The target is a ParA family protein from Betaproteobacteria.

Target sequence: MFTITVVSTKGGVGKTTLAANLGGLLRDIGLRVLLIDADVQPSLTRYYALEHEAPHGLTQLIRSGVLSPDCISHCQLPPASYDGKLDKMPQSLGGVLHLVRSDTRDGKLQDWMSSRMALDMLMRLNMPLKHPSVTSAYDVVLIDTQGAIGHLQDAAVNAADQLLVPVSPDIVSAREFLDGLCCTKPVR

Starting nanobody, numbered sequentially: QVQLQESGGGLVQPGGSLRLSCSASGSISSFLAVGWYRQALGKQRELVANIVFGRITNYIDSVKGRFTISRDNAKNMVYLQMNSLKPEDTAVYFCNAKKLRSGSGLTYRDYWGQGTQVTVSS

Modelled complex:
């Protein structure tokens, strides 16, 4: 399982669209993808219609330290094209796209985290994502973060195998990131 | 542009093994994904296994533990080792590569081989 965190140093114009489109592409090529919306604004959460909406989301995941099925919604996607054009997205080729919804816009989760030990809060995404029930279920986890510094962003950064840091809301940053990944051979 | 050519198909008894090979005319390290699809008679083409970003392997549930995908970047080869073959694995097997499309948007182009027949029968 490979975890990517999308981080922006600037207010996230296009950051969410980039995260959503990357998730869609990875699903279309046959991967099991988990999106985590770790932004105060639920923009990634609202990007796709849901075929199943879980009763919980990010708050329950962070507070419990467990990624249970009760935190996992299922995205509804148009089928992918064999030509690979995401904007036409015909039939899927066997991937899945799941979502941990953002539910933190009132700031209560961030306040709860700020009242806790920093080291414990740092591990609140990393630890549950490394559980065998998660690593056996998903090939890629994609975390969309808020632009603001805080314990939630720190937890998302600590969970990542690699960061995607777009300098602007454009496709060039995602293409360069993907090209970099493709040129790296796995060690076995 | 990109040419893919499969080899290693054939007739095999149940429980037997085959190794499929796919040669590419371009560098496979530049592809977003490489993999194998199969199409049984009267069925839709389905994913069997792929390698994404040169590191993430994915298999359909019916072949997990029996099939192994690998690649050799130096030889521009993709392999599918098929063990414990079943009659249900009988299909034409196609090599596929997905290359990130140049231009606007986050899109890819598919490249296909002509396929190699695998028949599992007693």
């Amino acid at each position: 399982m490979f975890t990517i965190t999308v981080v922006s140093t600037k207010g996230g114009v296009g950051k969410t669209t980039l995260a959503a489109n990357l998730g869609g592409l990875l699903r279309d090529i046959g991967l099991r993808v988990l999106l985590i919306d770790a932004d105060v604004q639920p923009s990634l959460t609202r990007y796709y219609a849901l075929e199943h909406e879980a009763p919980h989301g990010l708050t329950q995941l962070i507070r419990s330290g467990v990624l249970s099925p009760d935190c996992i919604s299922h995205c509804q996607l148009p089928p992918a094209s064999y030509d690979g054009k995401l904007d036409k997205m015909p039939q899927s080729l066997g991937g899945v796209l799941h979502l941990v919804r953002s539910d933190t816009r009132d700031g209560k989760l961030q306040d709860w985290m700020s009242s806790r030990m920093a080291l414990d809060m740092l591990m609140r995404l990393n630890m549950p994502l490394k559980h065998p029930s998660v690593t056996s279920a998903y090939d890629v986890v994609l975390i969309d973060t808020q632009g603001a510094i805080g314990h939630l962003q720190d937890a998302a950064v600590n969970a990542a195998d690699q960061l995607l840091v777009p300098v602007s809301p454009d496709i060039v940053s995602a293409r360069e990131f993907l090209d970099g990944l493709c040129c790296t051979k796995p060690v076995r | 542009q990109v040419q893919l050519q499969e080899s290693g198909g054939g007739l095999v008894q149940p429980g037997g093994s085959l190794r499929l090979s796919c040669s590419a005319s371009g560098s496979i390290s530049s592809f977003l994904a490489v993999g194998w699809y199969r199409q049984a008679l009267g069925k839709q083409r389905e994913l069997v296994a792929n390698i994404v970003f040169g590191r993430i392997t994915n298999y359909i549930d019916s072949v997990k533990g029996r099939f192994t995908i690998s690649r050799d970047n130096a030889k521009n080869m993709v392999y599918l080792q098929m063990n414990s073959l079943k009659p249900e694995d009988t299909a034409v097997y196609f090599c596929n590569a997905k290359k990130l499309r140049s231009g606007s948007g986050l899109t890819y182009r598919d490249y296909w081989g002509q396929g190699t027949q695998v028949t599992v029968s007693s």

All structures and binding changes here are computed, not measured.

## Candidate 1: Arg55Ala + Arg101Leu

The binder's Arg55, in CDR2, rests on target Pro186, and Arg101, in CDR3, hydrogen-bonds through its backbone to target Arg175. Is the mutant predicted to bind better than the starting sequence?

No, it is a poorer binder in the model. Leu101 keeps the backbone bond, but Ala55 makes no stable contact, and binder Ile56 loses target Asp139. Reduced CDR2 packing may be responsible, though neither mutation is tested alone.

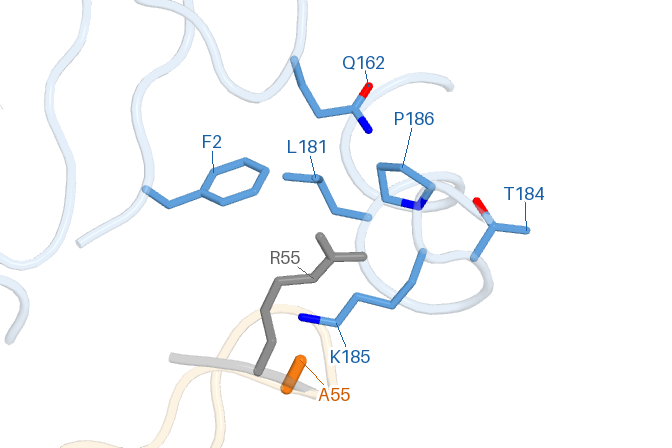
Arg55Ala near target Leu181 and Pro186, with the old side chain gray, the new one orange and target residues blue. Throughout, dashed lines are the polar contacts of just the one model drawn; a bond that most other predictions lack is treated as absent in the text.

## Candidate 2: Asn58Lys

The binder's Asn58, in CDR2, hydrogen-bonds to the backbone of target Gly30. Does lysine diminish predicted binding?

No, it enhances it. Lys58 keeps that bond and forms a salt bridge with target Asp139, which probably outweighs the nearby positive charge of target Arg32. Binder Arg55 also gains packing on target Phe2 and Leu181, while binder Asn50 loses a hydrogen bond. This becomes the parent sequence, the basis for further mutations.

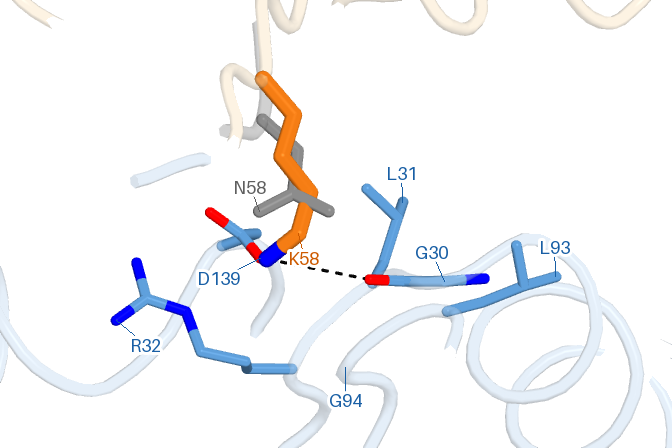
Asn58Lys beside target Gly30, Arg32 and Asp139.

## Candidate 3: Leu100Gly

The binder's Leu100, in CDR3, lies against Arg175 and Leu178 on a target helix. Does glycine hurt binding?

Yes, predicted binding suffers. Gly100 has no lasting contact, the pose shifts, and binder Phe53 and Arg55 leave target Leu181. Glycine probably both uncovers a hydrophobic surface and loosens the loop.

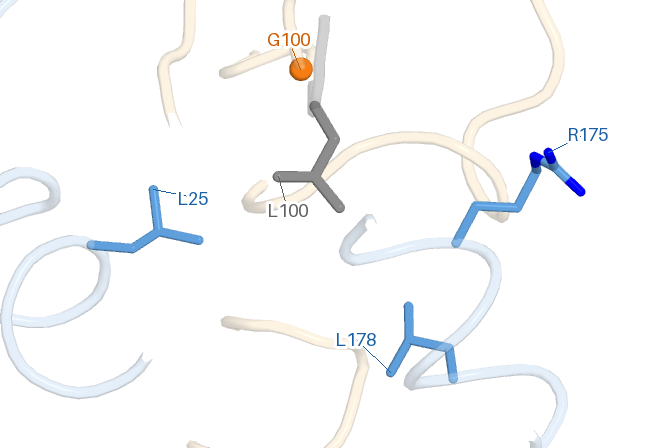
Leu100Gly near target Leu25, Arg175 and Leu178.

## Candidate 4: Asn50Asp

In the parent sequence, CDR2 residue Asn50 only grazes target Ile29. Is the aspartate version better, worse or equivalent?

Equivalent, by prediction. Asp50 also just brushes Ile29, although the pose shifts and hydrogen bonds to target Arg175 and Cys182 disappear. A side chain of the same length seems to remain too peripheral to matter. Asn50 stays.

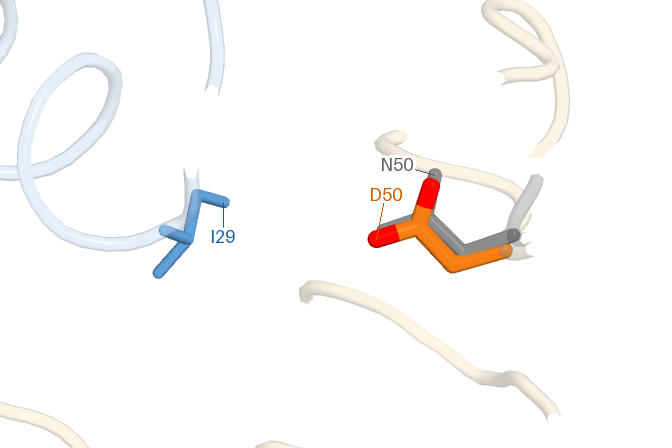
Asn50Asp next to target Ile29.

## Candidate 5: Gly105Pro

The binder's Gly105, in CDR3, makes a backbone hydrogen bond to target Arg175. Does proline make a better binder?

No, the model puts it on par with the parent sequence. Pro105 loses the bond and skims target Asn21. In the shifted pose, binder Phe53 gains target Ile4 and Lys58 gains target Leu31, perhaps offsetting losses elsewhere. Gly105 stays.

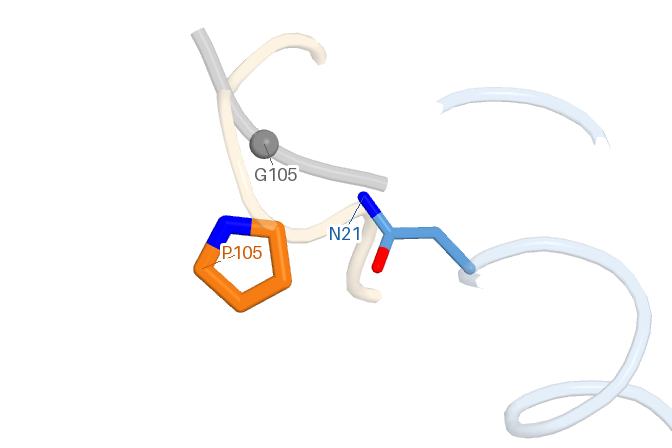
Gly105Pro near target Asn21, with the old binder superimposed on the new pose.

## Candidate 6: Leu32Ala + Val52Ile

The binder's Leu32, in CDR1, contacts target Leu25, Ile29 and Leu178, while Val52, in CDR2, sits on target Ile29 and Leu31. Is binding diminished in this variant?

No, predicted binding is about the same. Ala32 hardly reaches Leu25, but Ile52 packs against target Leu26 and Ile29, and the shifted framework picks up target Pro90 and Leu93. Hydrophobic contact appears to be redistributed, and neither mutation is kept.

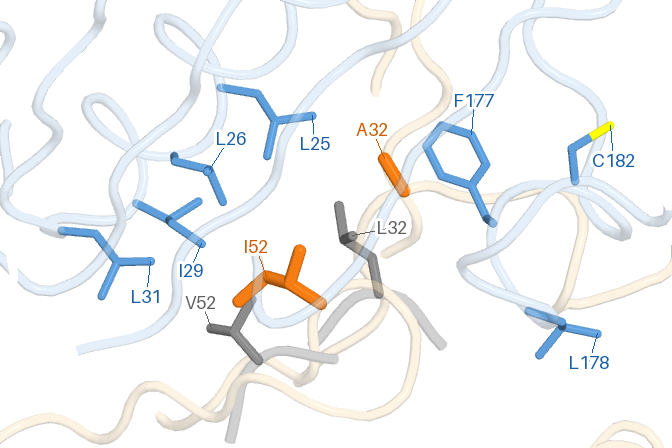
Leu32Ala + Val52Ile among target Leu25, Leu26, Ile29 and Leu31.

## Candidate 7: Lys98Ala + Asp110Ser

In the binder's CDR3, Lys98 leans on target Ile29, and Asp110 lightly touches target Tyr82 and Asp83. Does this pair hurt binding?

No, computed binding is essentially unchanged. Ala98 only grazes target Leu25 and Ile29, and Ser110 brushes target Leu86, Asp87 and Met89. The pose is different, so the tie says little about either side chain. The parent sequence stands.

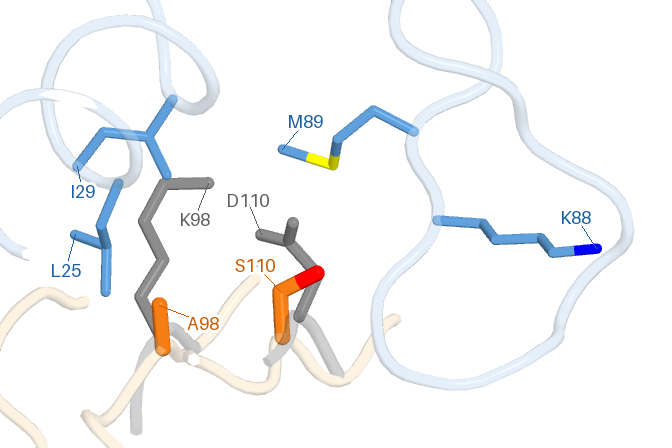
Lys98Ala + Asp110Ser near target Leu25, Ile29 and Met89, with the old binder superimposed on the new pose.

## Candidate 8: Gly105Glu

The binder's Gly105 still has its backbone bond to target Arg175. Is glutamate here better, worse or equivalent?

The model finds it equivalent. Glu105 keeps the bond but forms no salt bridge, while binder Lys58 gains packing on target Leu31 and Asp139. With proline also tolerated, this position seems to contribute little. Gly105 is retained.

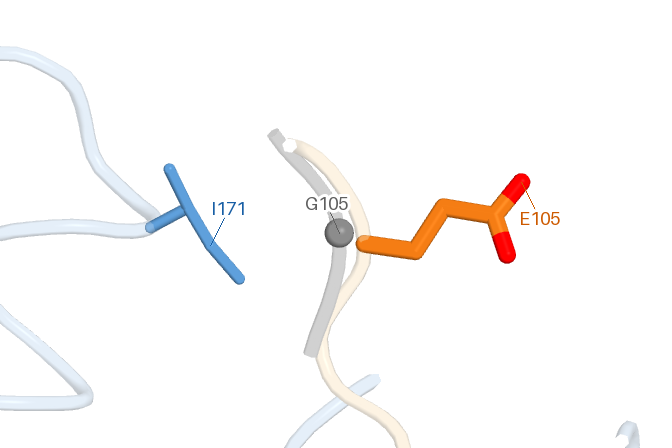
Gly105Glu near target Ile171.

## Candidate 9: Asn50Gln

The binder's Asn50 remains at the fringe of target Ile29. Is the glutamine version a better binder than the parent sequence?

Yes, it is predicted to be better. Gln50 hydrogen-bonds to the backbone of Ile29, although binder Leu100 stops packing on target Arg175. Glutamine's extra methylene probably supplies reach that asparagine and aspartate lack in this background. Asn50Gln joins the parent sequence.

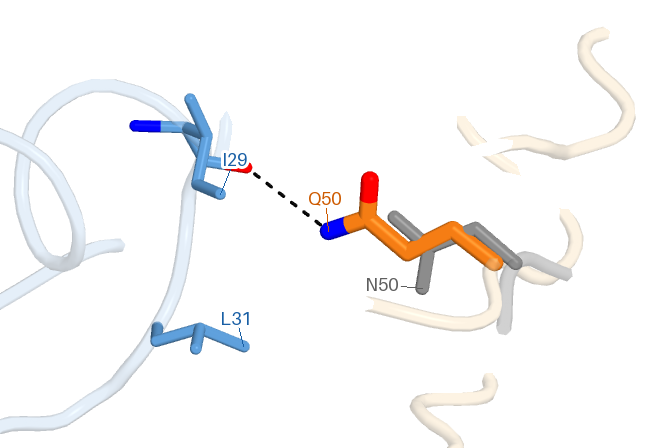
Asn50Gln beside target Ile29 and Leu31.

## Candidate 10: Phe53Leu + Tyr108Ile

The binder's Phe53, in CDR2, nestles among target Phe2, Leu26, Leu178 and Leu181, and Tyr108, in CDR3, covers target Leu25 and Ile29. Does replacing both rings diminish binding?

No, modelled binding is enhanced. The pose shifts, with Leu53 against target Leu26, Phe177 and Leu181, and Ile108 against Leu25. Smaller aliphatic side chains may fit these helices more comfortably, but several contacts are lost, so the structure does not clearly explain the gain. Both mutations are carried forward, with neither individually credited.

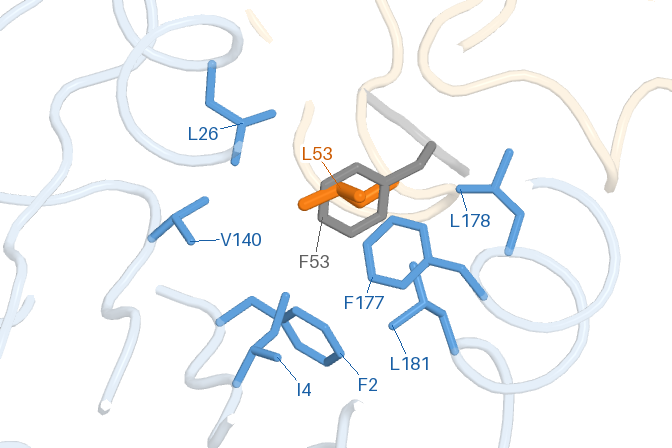
Phe53Leu among target Phe2, Leu26, Phe177 and Leu181.

## Candidate 11: Ile56Ala

The binder's Ile56, in CDR2, packs against target Phe2, Leu31 and Asp139. Does alanine hurt binding?

Yes, the predicted loss is large. Ala56 holds none of these contacts, and as the pose shifts, binder Gln50 loses its hydrogen bond and Leu53 leaves target Phe177. Isoleucine's hydrophobic bulk probably anchors CDR2 in a way that a methyl group cannot.

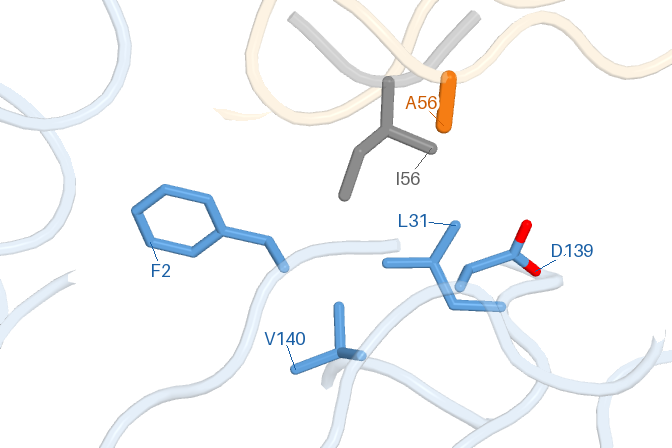
Ile56Ala facing target Phe2, Leu31 and Asp139.

## Candidate 12: Ser30His + Leu53Tyr

The binder's Ser30, in CDR1, skims target Leu178 and Asp179, while Leu53 contacts target Leu26, Phe177 and Leu181. Is this variant better, worse or equivalent?

Worse, according to the model. His30 scarcely meets Asp179. Tyr53 moves to target Phe2, Ile4 and Leu178 and hydrogen-bonds to target Gln162, while binder Ile56 loses target Asp139. The larger, more polar ring may displace CDR2, though histidine could share the blame.

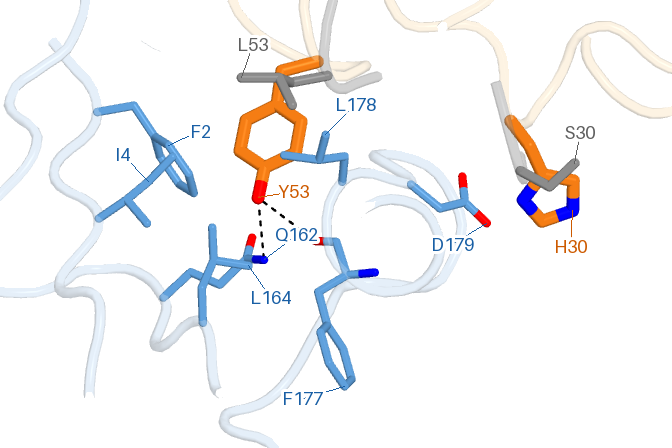
Ser30His + Leu53Tyr near target Phe2, Gln162, Leu178 and Asp179.

## Candidate 13: Ser30Asn + Gly54Gln

The binder's Ser30 makes only glancing contact with target Leu178 and Asp179, and Gly54, in CDR2, has no stable partner. Does this pair make a better binder?

Yes, the prediction improves. Asn30 packs on both target residues and hydrogen-bonds to Asp179, while Gln54 settles against target Leu181 and Cys182. The pose shifts and binder Leu53 loses target Phe177. Two little-used positions now engage the same helix, which plausibly explains their joint gain. Both mutations enter the parent sequence.

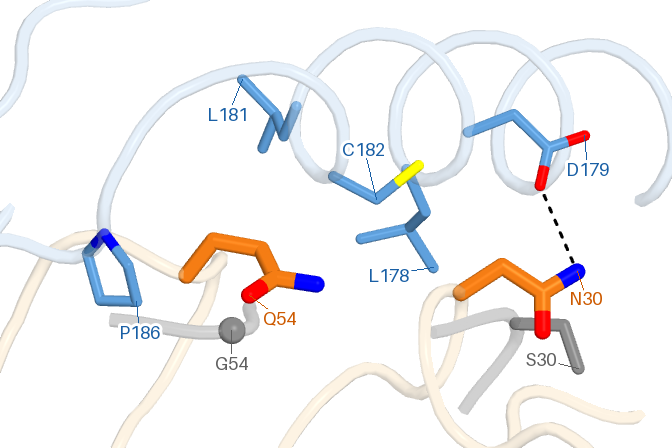
Ser30Asn + Gly54Gln along target Leu178, Asp179, Leu181 and Cys182.

## Candidate 14: Leu100Asn + Leu106Ala

In the binder's CDR3, Leu100 packs on target Leu178 and bonds through its backbone to target Arg175. Leu106 contacts target Asn21, Leu25, Asp170 and Ile171. Is binding diminished when both change?

Yes, predicted binding falls sharply. Asn100 moves to Leu25, Ala106 only brushes target Leu25 and Ser81, and binder Gln50 loses its hydrogen bond in the shifted pose. Removing both leucines probably weakens CDR3's hydrophobic grip across the two helices.

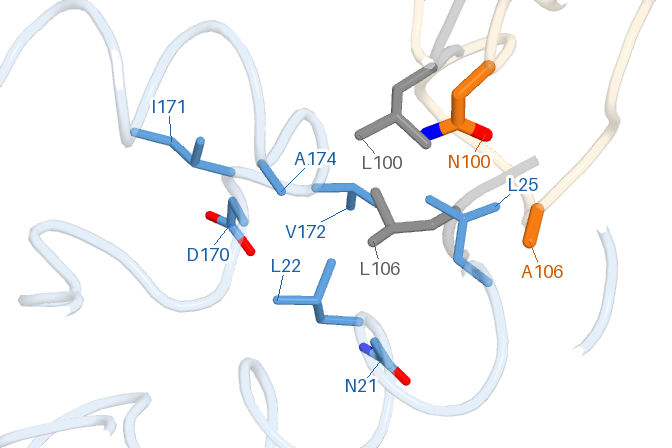
Leu100Asn + Leu106Ala near target Asn21, Leu25, Asp170 and Ile171.

## Candidate 15: Val52Leu + Thr107Gly

The binder's Val52 sits on target Ile29 and Leu31, and Thr107, in CDR3, just touches target Leu25. Do these mutations hurt binding?

Yes, severely in the model. Both new residues keep the same partners, but binder Gln50 loses its hydrogen bond, Ile56 leaves target Phe2, and Lys58 stops packing on target Asp139. Leucine may disturb CDR2 where the beta-branched valine and isoleucine fit, or glycine may loosen CDR3. With other contacts gained, the size of the drop is not well explained.

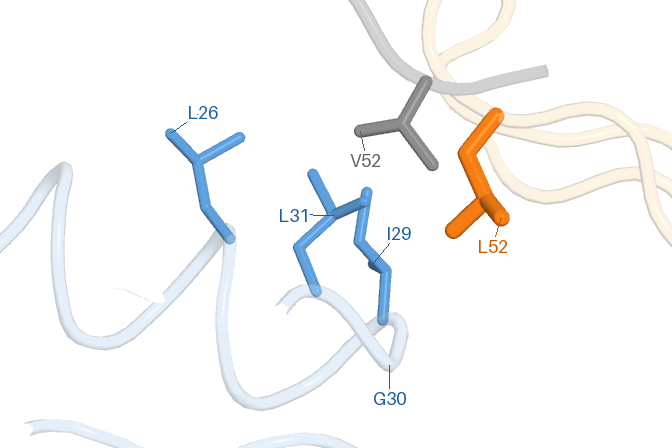
Val52Leu beside target Leu26, Ile29 and Leu31.

## Candidate 16: Gln54Glu + Leu100Ile

The binder's Gln54 rests on target Leu181 and Cys182, while Leu100 engages target Arg175 and Leu178. Is this variant better, worse or equivalent?

It is computed to be worse. The pose shifts, Glu54 has no lasting contact, and Ile100 trades leucine's partners for target Leu25. A charge may be unwelcome on the nonpolar patch, or isoleucine's branching may misplace CDR3; the pair cannot separate these explanations.

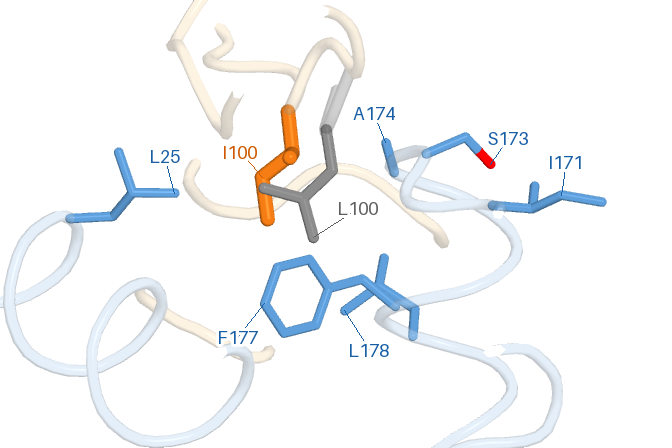
Leu100Ile near target Leu25, Phe177 and Leu178.

## What the target wants

The best design is candidate 13, carrying Ser30Asn + Asn50Gln + Phe53Leu + Gly54Gln + Asn58Lys + Tyr108Ile. It is predicted to bind far better than the start, with a confidently modelled interface.

Final sequence: QVQLQESGGGLVQPGGSLRLSCSASGSISNFLAVGWYRQALGKQRELVAQIVLQRITKYIDSVKGRFTISRDNAKNMVYLQMNSLKPEDTAVYFCNAKKLRSGSGLTIRDYWGQGTQVTVSS

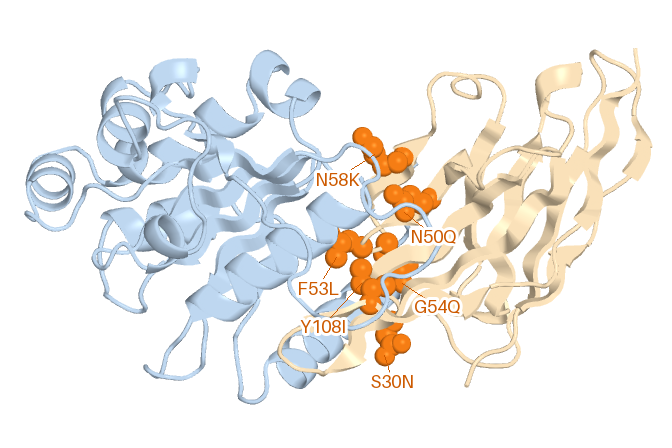
The final complex, with the target pale blue, the binder pale orange and side chains that differ from the start as orange spheres.

The predictions favor aliphatic side chains over the target's hydrophobic helices and neighboring loops. Binder Ile56, against target Phe2 and Leu31, and binder Leu100, against target Leu178, have the clearest individual support. Evidence from paired mutations also favors binder Val52, Leu53, Leu106 and Ile108.

Around that core, the model prefers polar side chains that reach a specific partner: binder Lys58 to target Asp139, and binder Gln50 to the backbone of target Ile29. As a pair, binder Asn30 and Gln54 add contact along the target helix from Leu178 to Cys182. Binder position 105 tolerates very different residues.

The predictions argue against stripping the side chain from binder position 56 or 100. Less certainly, since each came with another mutation, they disfavor leucine at binder position 52, tyrosine at 53, glutamate at 54, alanine at 55 or 106, and asparagine or isoleucine at 100.